# Mutating a helical minibinder against an HTH Mu-type domain

The binder covers a mostly helical surface on an HTH Mu-type domain-containing protein from Enterobacterales, where leucine, isoleucine, valine and threonine side chains lie among charged residues.

Target sequence: MALNEWFSASELAGLPGLPGDKSSVNRKANKEEWKKRQKKGVKGVAFEFHISSLPTETQEALGLESVVSDEGDIDIEALSKIIESVELLLASRAKKISPATKAKVVAILYRAFKSSNFIDIKLIKETVDLVA

Starting binder: SERERRVRRFRRRVRRLRRRFERAAGGDDSPEARVLAWAIEILEVLAEDVGPADFERAFARVEERVERFIRRKRAQ

Modelled complex:
């Protein structure tokens, strides 16, 4: 189940960066060709708009954490998962590596994550197991 | 110093292994190829940061996997 990334014009109206009424939000969505889909399970015809099409301040107002971008921001969730995986694998080892070496290993794996835009914990574990 | 000479020797070995791997991989982005590329990157860090015995063990393990990968590529 993906995060809630789709919002109706009613939900968006009046948020920072957007007009205060549903009709104006719909006009803006059409003019700017927002990514949209038809809302399921409701009477009548209604559309939802994807968060990626919304102004940045509107995304922040929705209380959602931004999806990782390629703009160089640190993905704290990805980094945390990489650190946790490295620590768990190393905890079972008889030999210890220095914190500095561990940090460099984490950095290499995080760079690999940025290249692929996905965390594959299985590959991270396999890589650490091979070199540990 | 002796440490500096050892680290340079280890890094040369890692670079040689990387070149052999990259020639065989030819841009292969499979899960195995990615693991090996990342492991080789980590070997370069280990060459400087860990003792020689630990480096030799890690290098031998990665080298064996790379050699197996190369054999499979040549069989295709």
């Amino acid at each position: 189940m993906a995060l809630n990334e789709w919002f109706s014009a009613s939900e968006l109206a009046g948020l920072p960066g957007l007009p205060g009424d549903k009709s104006s939000v719909n006009r803006k969505a059409n003019k700017e060709e927002w990514k949209k889909r038809q809302k399921k399970g409701v009477k009548g015809v209604a559309f939802e708009f994807h968060i990626s099409s919304l102004p940045t301040e509107t995304q922040e107002a929705l209380g959602l954490e931004s999806v990782v971008s390629d703009e160089g921001d640190i993905d704290i969730e990805a980094l945390s998962k990489i650190i946790e995986s490295v620590e768990l694998l190393l905890a079972s080892r008889a030999k210890k590596i220095s914190p500095a070496t561990k940090a460099k290993v984490v950095a290499i794996l995080y760079r690999a994550f940025k290249s692929s835009n996905f965390i594959d914990i299985k590959l991270i574990k396999e890589t650490v197991d091979l070199v540990a | 110093s002796e440490r500096e000479r050892r680290v340079r020797r280890f890094r040369r070995r890692v670079r040689r292994l990387r070149r052999r791997f990259e020639r065989a991989a030819g841009g292969d982005d499979s899960p195995e190829a990615r693991v090996l590329a990342w492991a080789i990157e980590i070997l370069e860090v280990l060459a400087e940061d860990v003792g020689p015995a630990d480096f030799e063990r890690a290098f031998a393990r990665v080298e064996e996997r790379v050699e197996r990968f190369i054999r499979r590529k040549r069989a295709q």

The 76-residue binder meets this surface with helices 2 and 3. Below, residues numbered up to 76 are the binder's, and higher numbers are the target's. All structures and changes in binding are computed predictions, with no measurement to confirm them. Each variant is made from, and compared with, the best design so far, and its mutations are kept only where stated.

## P31Y and E41Y

With P31Y and E41Y, the binder is predicted to bind much more weakly. On helix 2, P31 originally rests against target L123, while E41 touches I108 and forms a salt bridge with R111. Two bulky rings and a lost charge may disturb that fit, but the variant cannot be placed reliably.

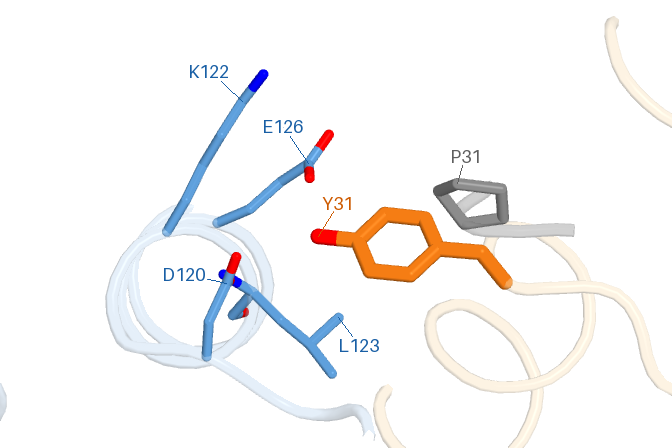
P31Y, with the old side chain in gray, the new in orange, and target D120, K122, L123 and E126 in blue. Here and below, any dashes link polar atoms that lie close in one sampled model; a bond that most other predictions lack is treated as absent in the text.

## L36Q and L46G

The modelled interaction gets much weaker with L36Q and L46G. These helix 2 leucines only graze the target, L36 at L130 and L46 at T101 and V131. No dependable complex emerges, and such light contacts hardly explain the drop. Glycine may destabilize the helix.

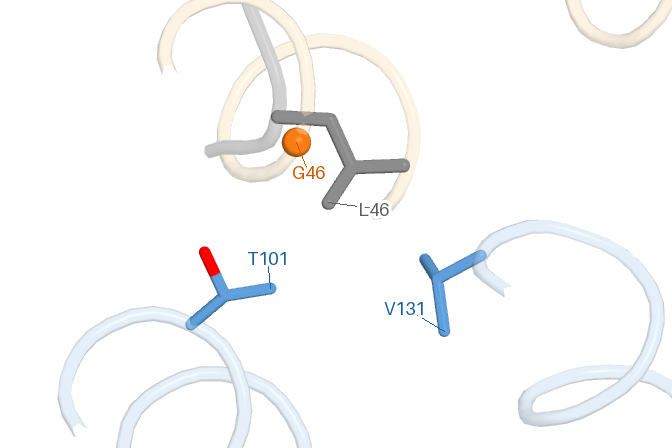
L46G beside target T101 and V131.

## P31M and I42M

P31M and I42M weaken predicted binding. Before the change, P31 meets L123, and I42 sits among the target's hydrophobic V105, I108 and V131. Flexible methionine may fit there less well than branched isoleucine, although the variant's placement is too uncertain to tell.

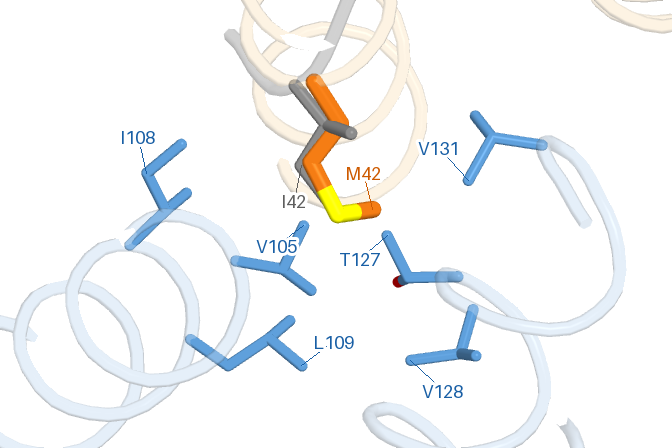
I42M with target residues including V105, I108 and V131.

## A39Q and R61Y

The variant carrying A39Q and R61Y is predicted to bind more weakly. A39 lies just within reach of T127, L130 and V131, while R61, on helix 3, hydrogen-bonds to the backbone of D129 and L130. Tyrosine lacks arginine's multiple donors, a possible cost, but the new contacts are unresolved.

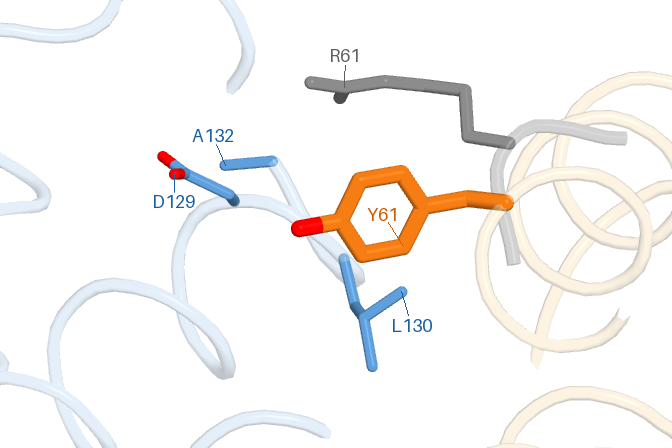
R61Y near target D129, L130 and A132.

## W38M, E41Y and R65E

Together, W38M, E41Y and R65E make the modelled interaction weaker. All three positions keep their packing partners, but the salt bridges from E41 to R111 and from R65 to E126 disappear. Electrostatics may be responsible, especially as E65 brings a negative charge toward the target's E126.

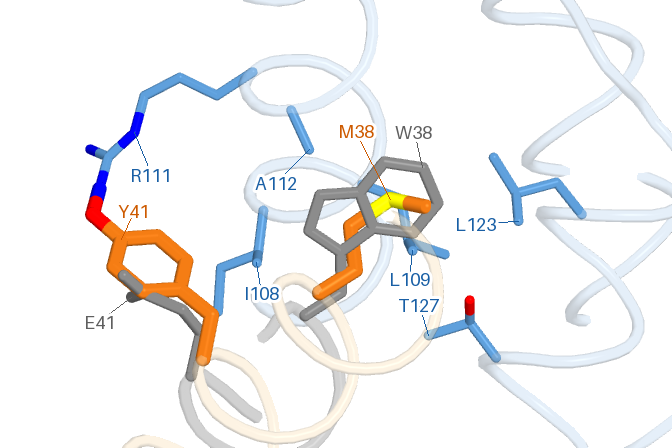
W38M and E41Y among target residues including I108, R111, A112 and L123.

## D49W and R61F

Predicted binding falls sharply with D49W and R61F. D49 on helix 2 originally hydrogen-bonds to T101 and pairs with K104, and R61 holds the target backbone. The aromatic replacements probably cannot reproduce this polar network, and no trustworthy arrangement is found.

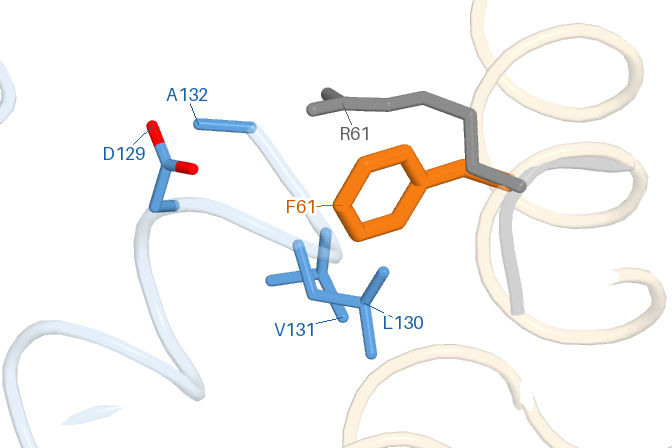
R61F, with the variant laid onto the earlier design's pose, beside target D129, L130, V131 and A132.

## W38Q and E41Q

W38Q and E41Q leave predicted binding about the same. Q38 keeps the contact with A112 and hydrogen-bonds to T127, while Q41 still touches I108. The new hydrogen bond may offset losing the R111 salt bridge and the packing of positions 31 and 38 against L123.

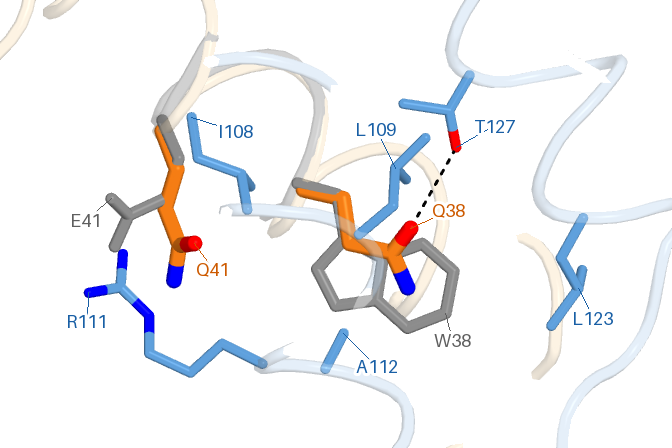
W38Q and E41Q with target residues including I108, R111, A112 and T127.

## L46I and E63R

With L46I and E63R, the binder is predicted to bind more tightly. I46 settles against T101, which leucine only brushes, whereas position 63 on helix 3 has no lasting target contact before or after. Elsewhere, D49 gains S98, R61 trades a backbone hydrogen bond at D129 for one at A132, and V62 leaves L130. Closer packing may help, though neither mutation is tested alone. Both carry forward.

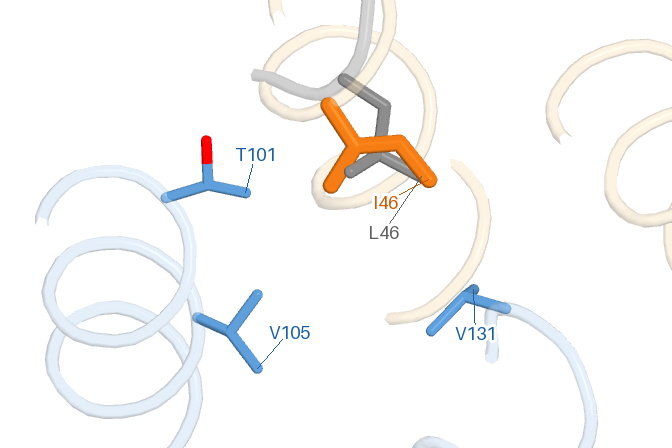
L46I beside target T101, V105 and V131.

## V35R, A39I and A75R

The modelled interaction gets much stronger with V35R, A39I and A75R. V35 originally touches L123, E126 and T127. The binder now shifts, and I39 covers those three, while R35 lies along K122 and L123 and forms a salt bridge with D120, despite K122's positive charge. W38 gains I108 and R111, and I42 exchanges V105 and V131 for T127. R75 makes no persistent contact.

A larger hydrophobic residue beside a new charge pair plausibly explains the gain. All three mutations join the best design so far.

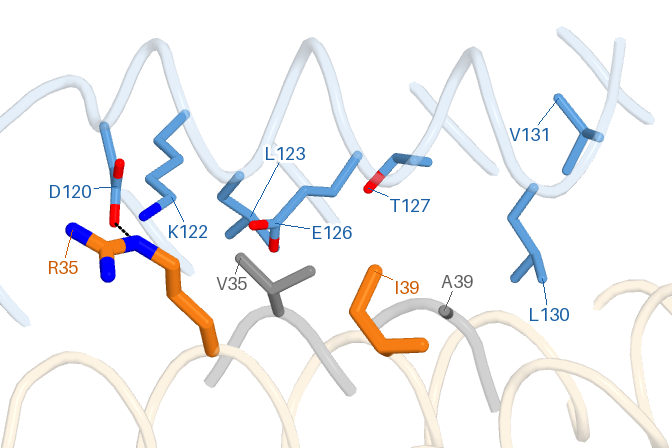
V35R and A39I with target residues including D120, L123, E126 and T127.

## R35V and D54G

R35V and D54G greatly weaken predicted binding. They remove two salt bridges, R35 to D120 and D54 to K95, and glycine may also loosen helix 3. The variant has no reliable docking geometry to help separate these effects.

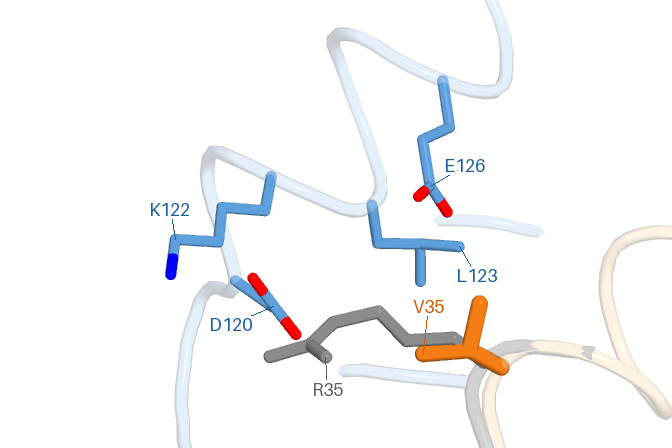
R35V near target D120, K122, L123 and E126.

## R57E and R65S

The modelled interaction is essentially unchanged by R57E and R65S. On helix 3, R57 sits near the like-charged K95 and R65 pairs with E126, whereas neither replacement keeps a steady contact. Relieved repulsion may balance the lost bridge, or both contacts may matter little.

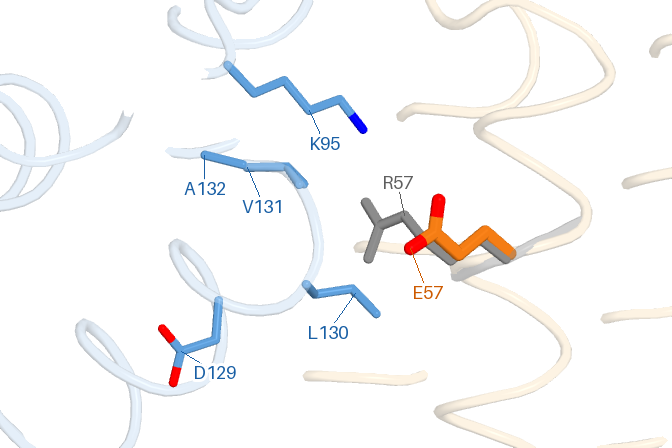
R57E with target residues including K95, D129 and A132.

## I39M, E48L and D49S

With I39M, E48L and D49S, the binder is expected to bind much more weakly. M39 gives up L123 and T127 and reaches L130. E48 and D49 both pair with K104, but L48 scarcely reaches it and S49 touches only T101. Lost charge pairing and displaced packing could both contribute.

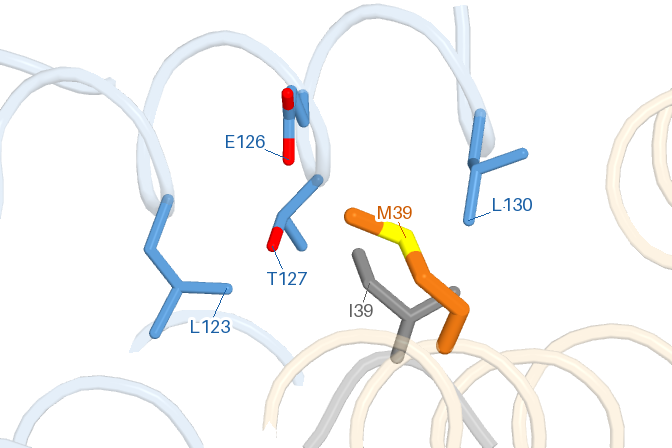
I39M beside target L123, E126, T127 and L130.

## V45M and I46D

V45M and I46D make the modelled interaction far weaker. M45 retains valine's partners, K104 and I108. Position 46, only lightly in contact since the shift, still skims T101 and V131, while I39 loses T127. The modest contact changes leave the size unexplained, though a charge in these largely nonpolar surroundings may be costly.

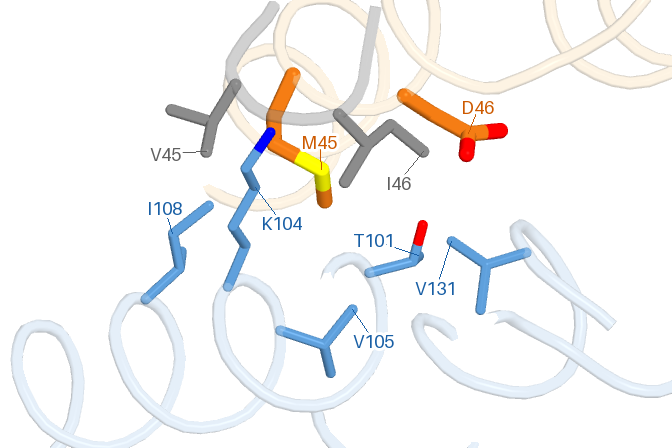
V45M and I46D with target T101, K104, V105, I108 and V131.

## R35V and R61A

Much weaker binding is predicted for R35V with R61A. Valine loses the D120 salt bridge and only brushes L123 and E126, and alanine drops the hydrogen bond to the D129 backbone. Both variants containing R35V fare badly, suggesting that arginine's reach and charge matter, although each includes another mutation.

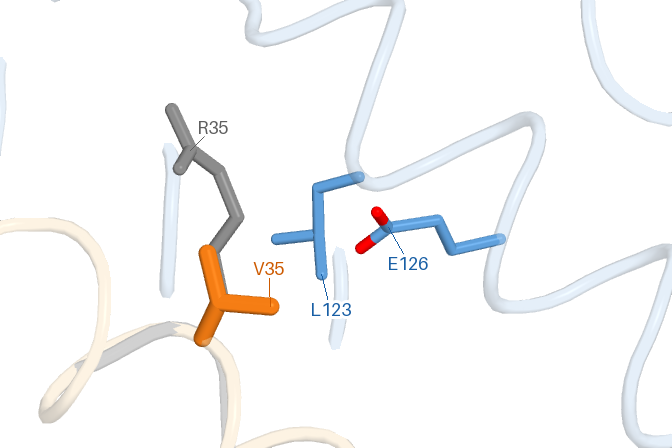
R35V, with the old binder laid onto the new pose, beside target L123 and E126.

## I39K and D49L

I39K and D49L give a weaker modelled interaction. K39 pairs with E126 and touches L130 but abandons L123 and T127. L49 still lies against A100 and K104, yet K104 loses its salt bridges to both 48 and 49. One new charge pair apparently does not repay these losses.

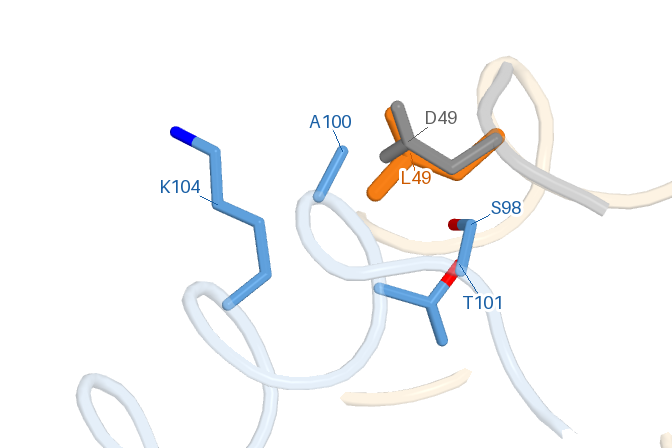
D49L near target S98, A100, T101 and K104.

## W38L and D54M

The variant with W38L and D54M is predicted to bind far more weakly. Leucine keeps A112 and L123 but misses I108 and R111, which the broad tryptophan ring also covers. M54 touches K95 and V131 without aspartate's salt bridge. Either loss could underlie the drop.

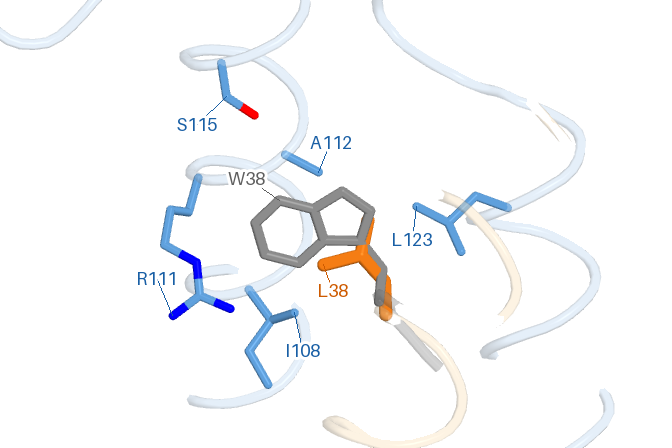
W38L with target I108, R111, A112, S115 and L123.

## R35K, V45S and R57V

Predicted binding weakens with R35K, V45S and R57V. K35 pairs with E126 instead of D120. S45 replaces packing against K104 and I108 with a backbone hydrogen bond to K104, and V57 has no steady contact. Removing the repulsion near K95 seems insufficient to compensate.

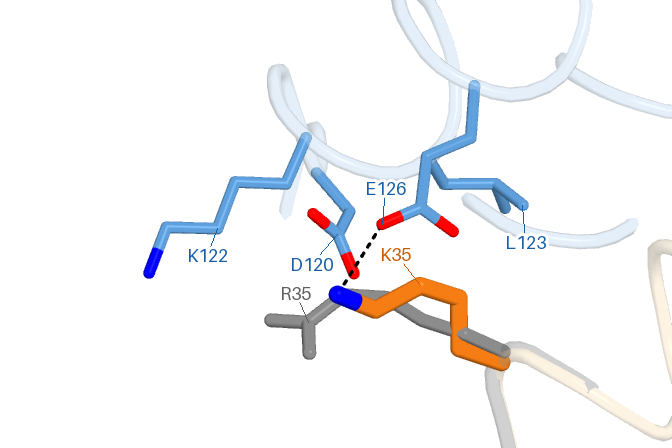
R35K beside target D120, K122, L123 and E126.

## What the target wants from a binder

The best design overall carries V35R, A39I, L46I, E63R and A75R, and is predicted to bind much more tightly than the start.

Final sequence: SERERRVRRFRRRVRRLRRRFERAAGGDDSPEARRLAWIIEILEVIAEDVGPADFERAFARVRERVERFIRRKRRQ

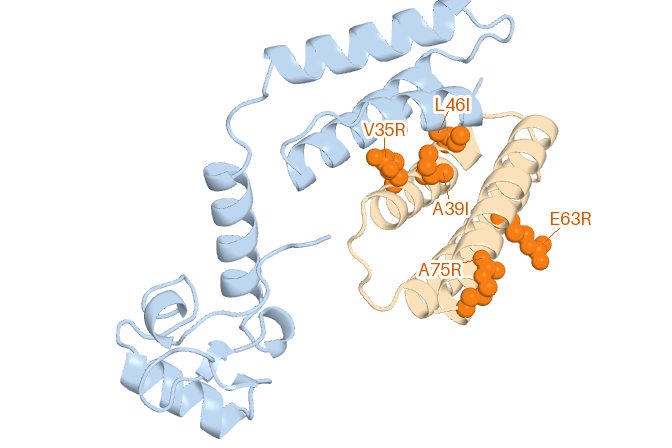
The final complex, with the target in pale blue, the binder in pale orange, and side chains that differ from the start as orange spheres.

The predictions favor a hydrophobic strip on helix 2: W38 spanning target I108 and L123, I39 against L123 and T127, I42 against I108 and T127, and V45 against K104 and I108, with I46 alongside. Glutamines at 38 and 41 are tolerated together, though tested only before the binder shifts.

Around that strip, they favor complementary polar groups: arginine at 35 for D120, acidic residues at 48 and 49 for K104, aspartate at 54 for K95, and arginine at 61 for the D129 backbone. Positions 57 and 65 appear more forgiving.

Because every variant combines mutations, these individual preferences are inferences. The predictions argue against shortening R35, neutralizing the partners of K104 or K95, replacing I39 with methionine or lysine, and placing glycine or aspartate at 46.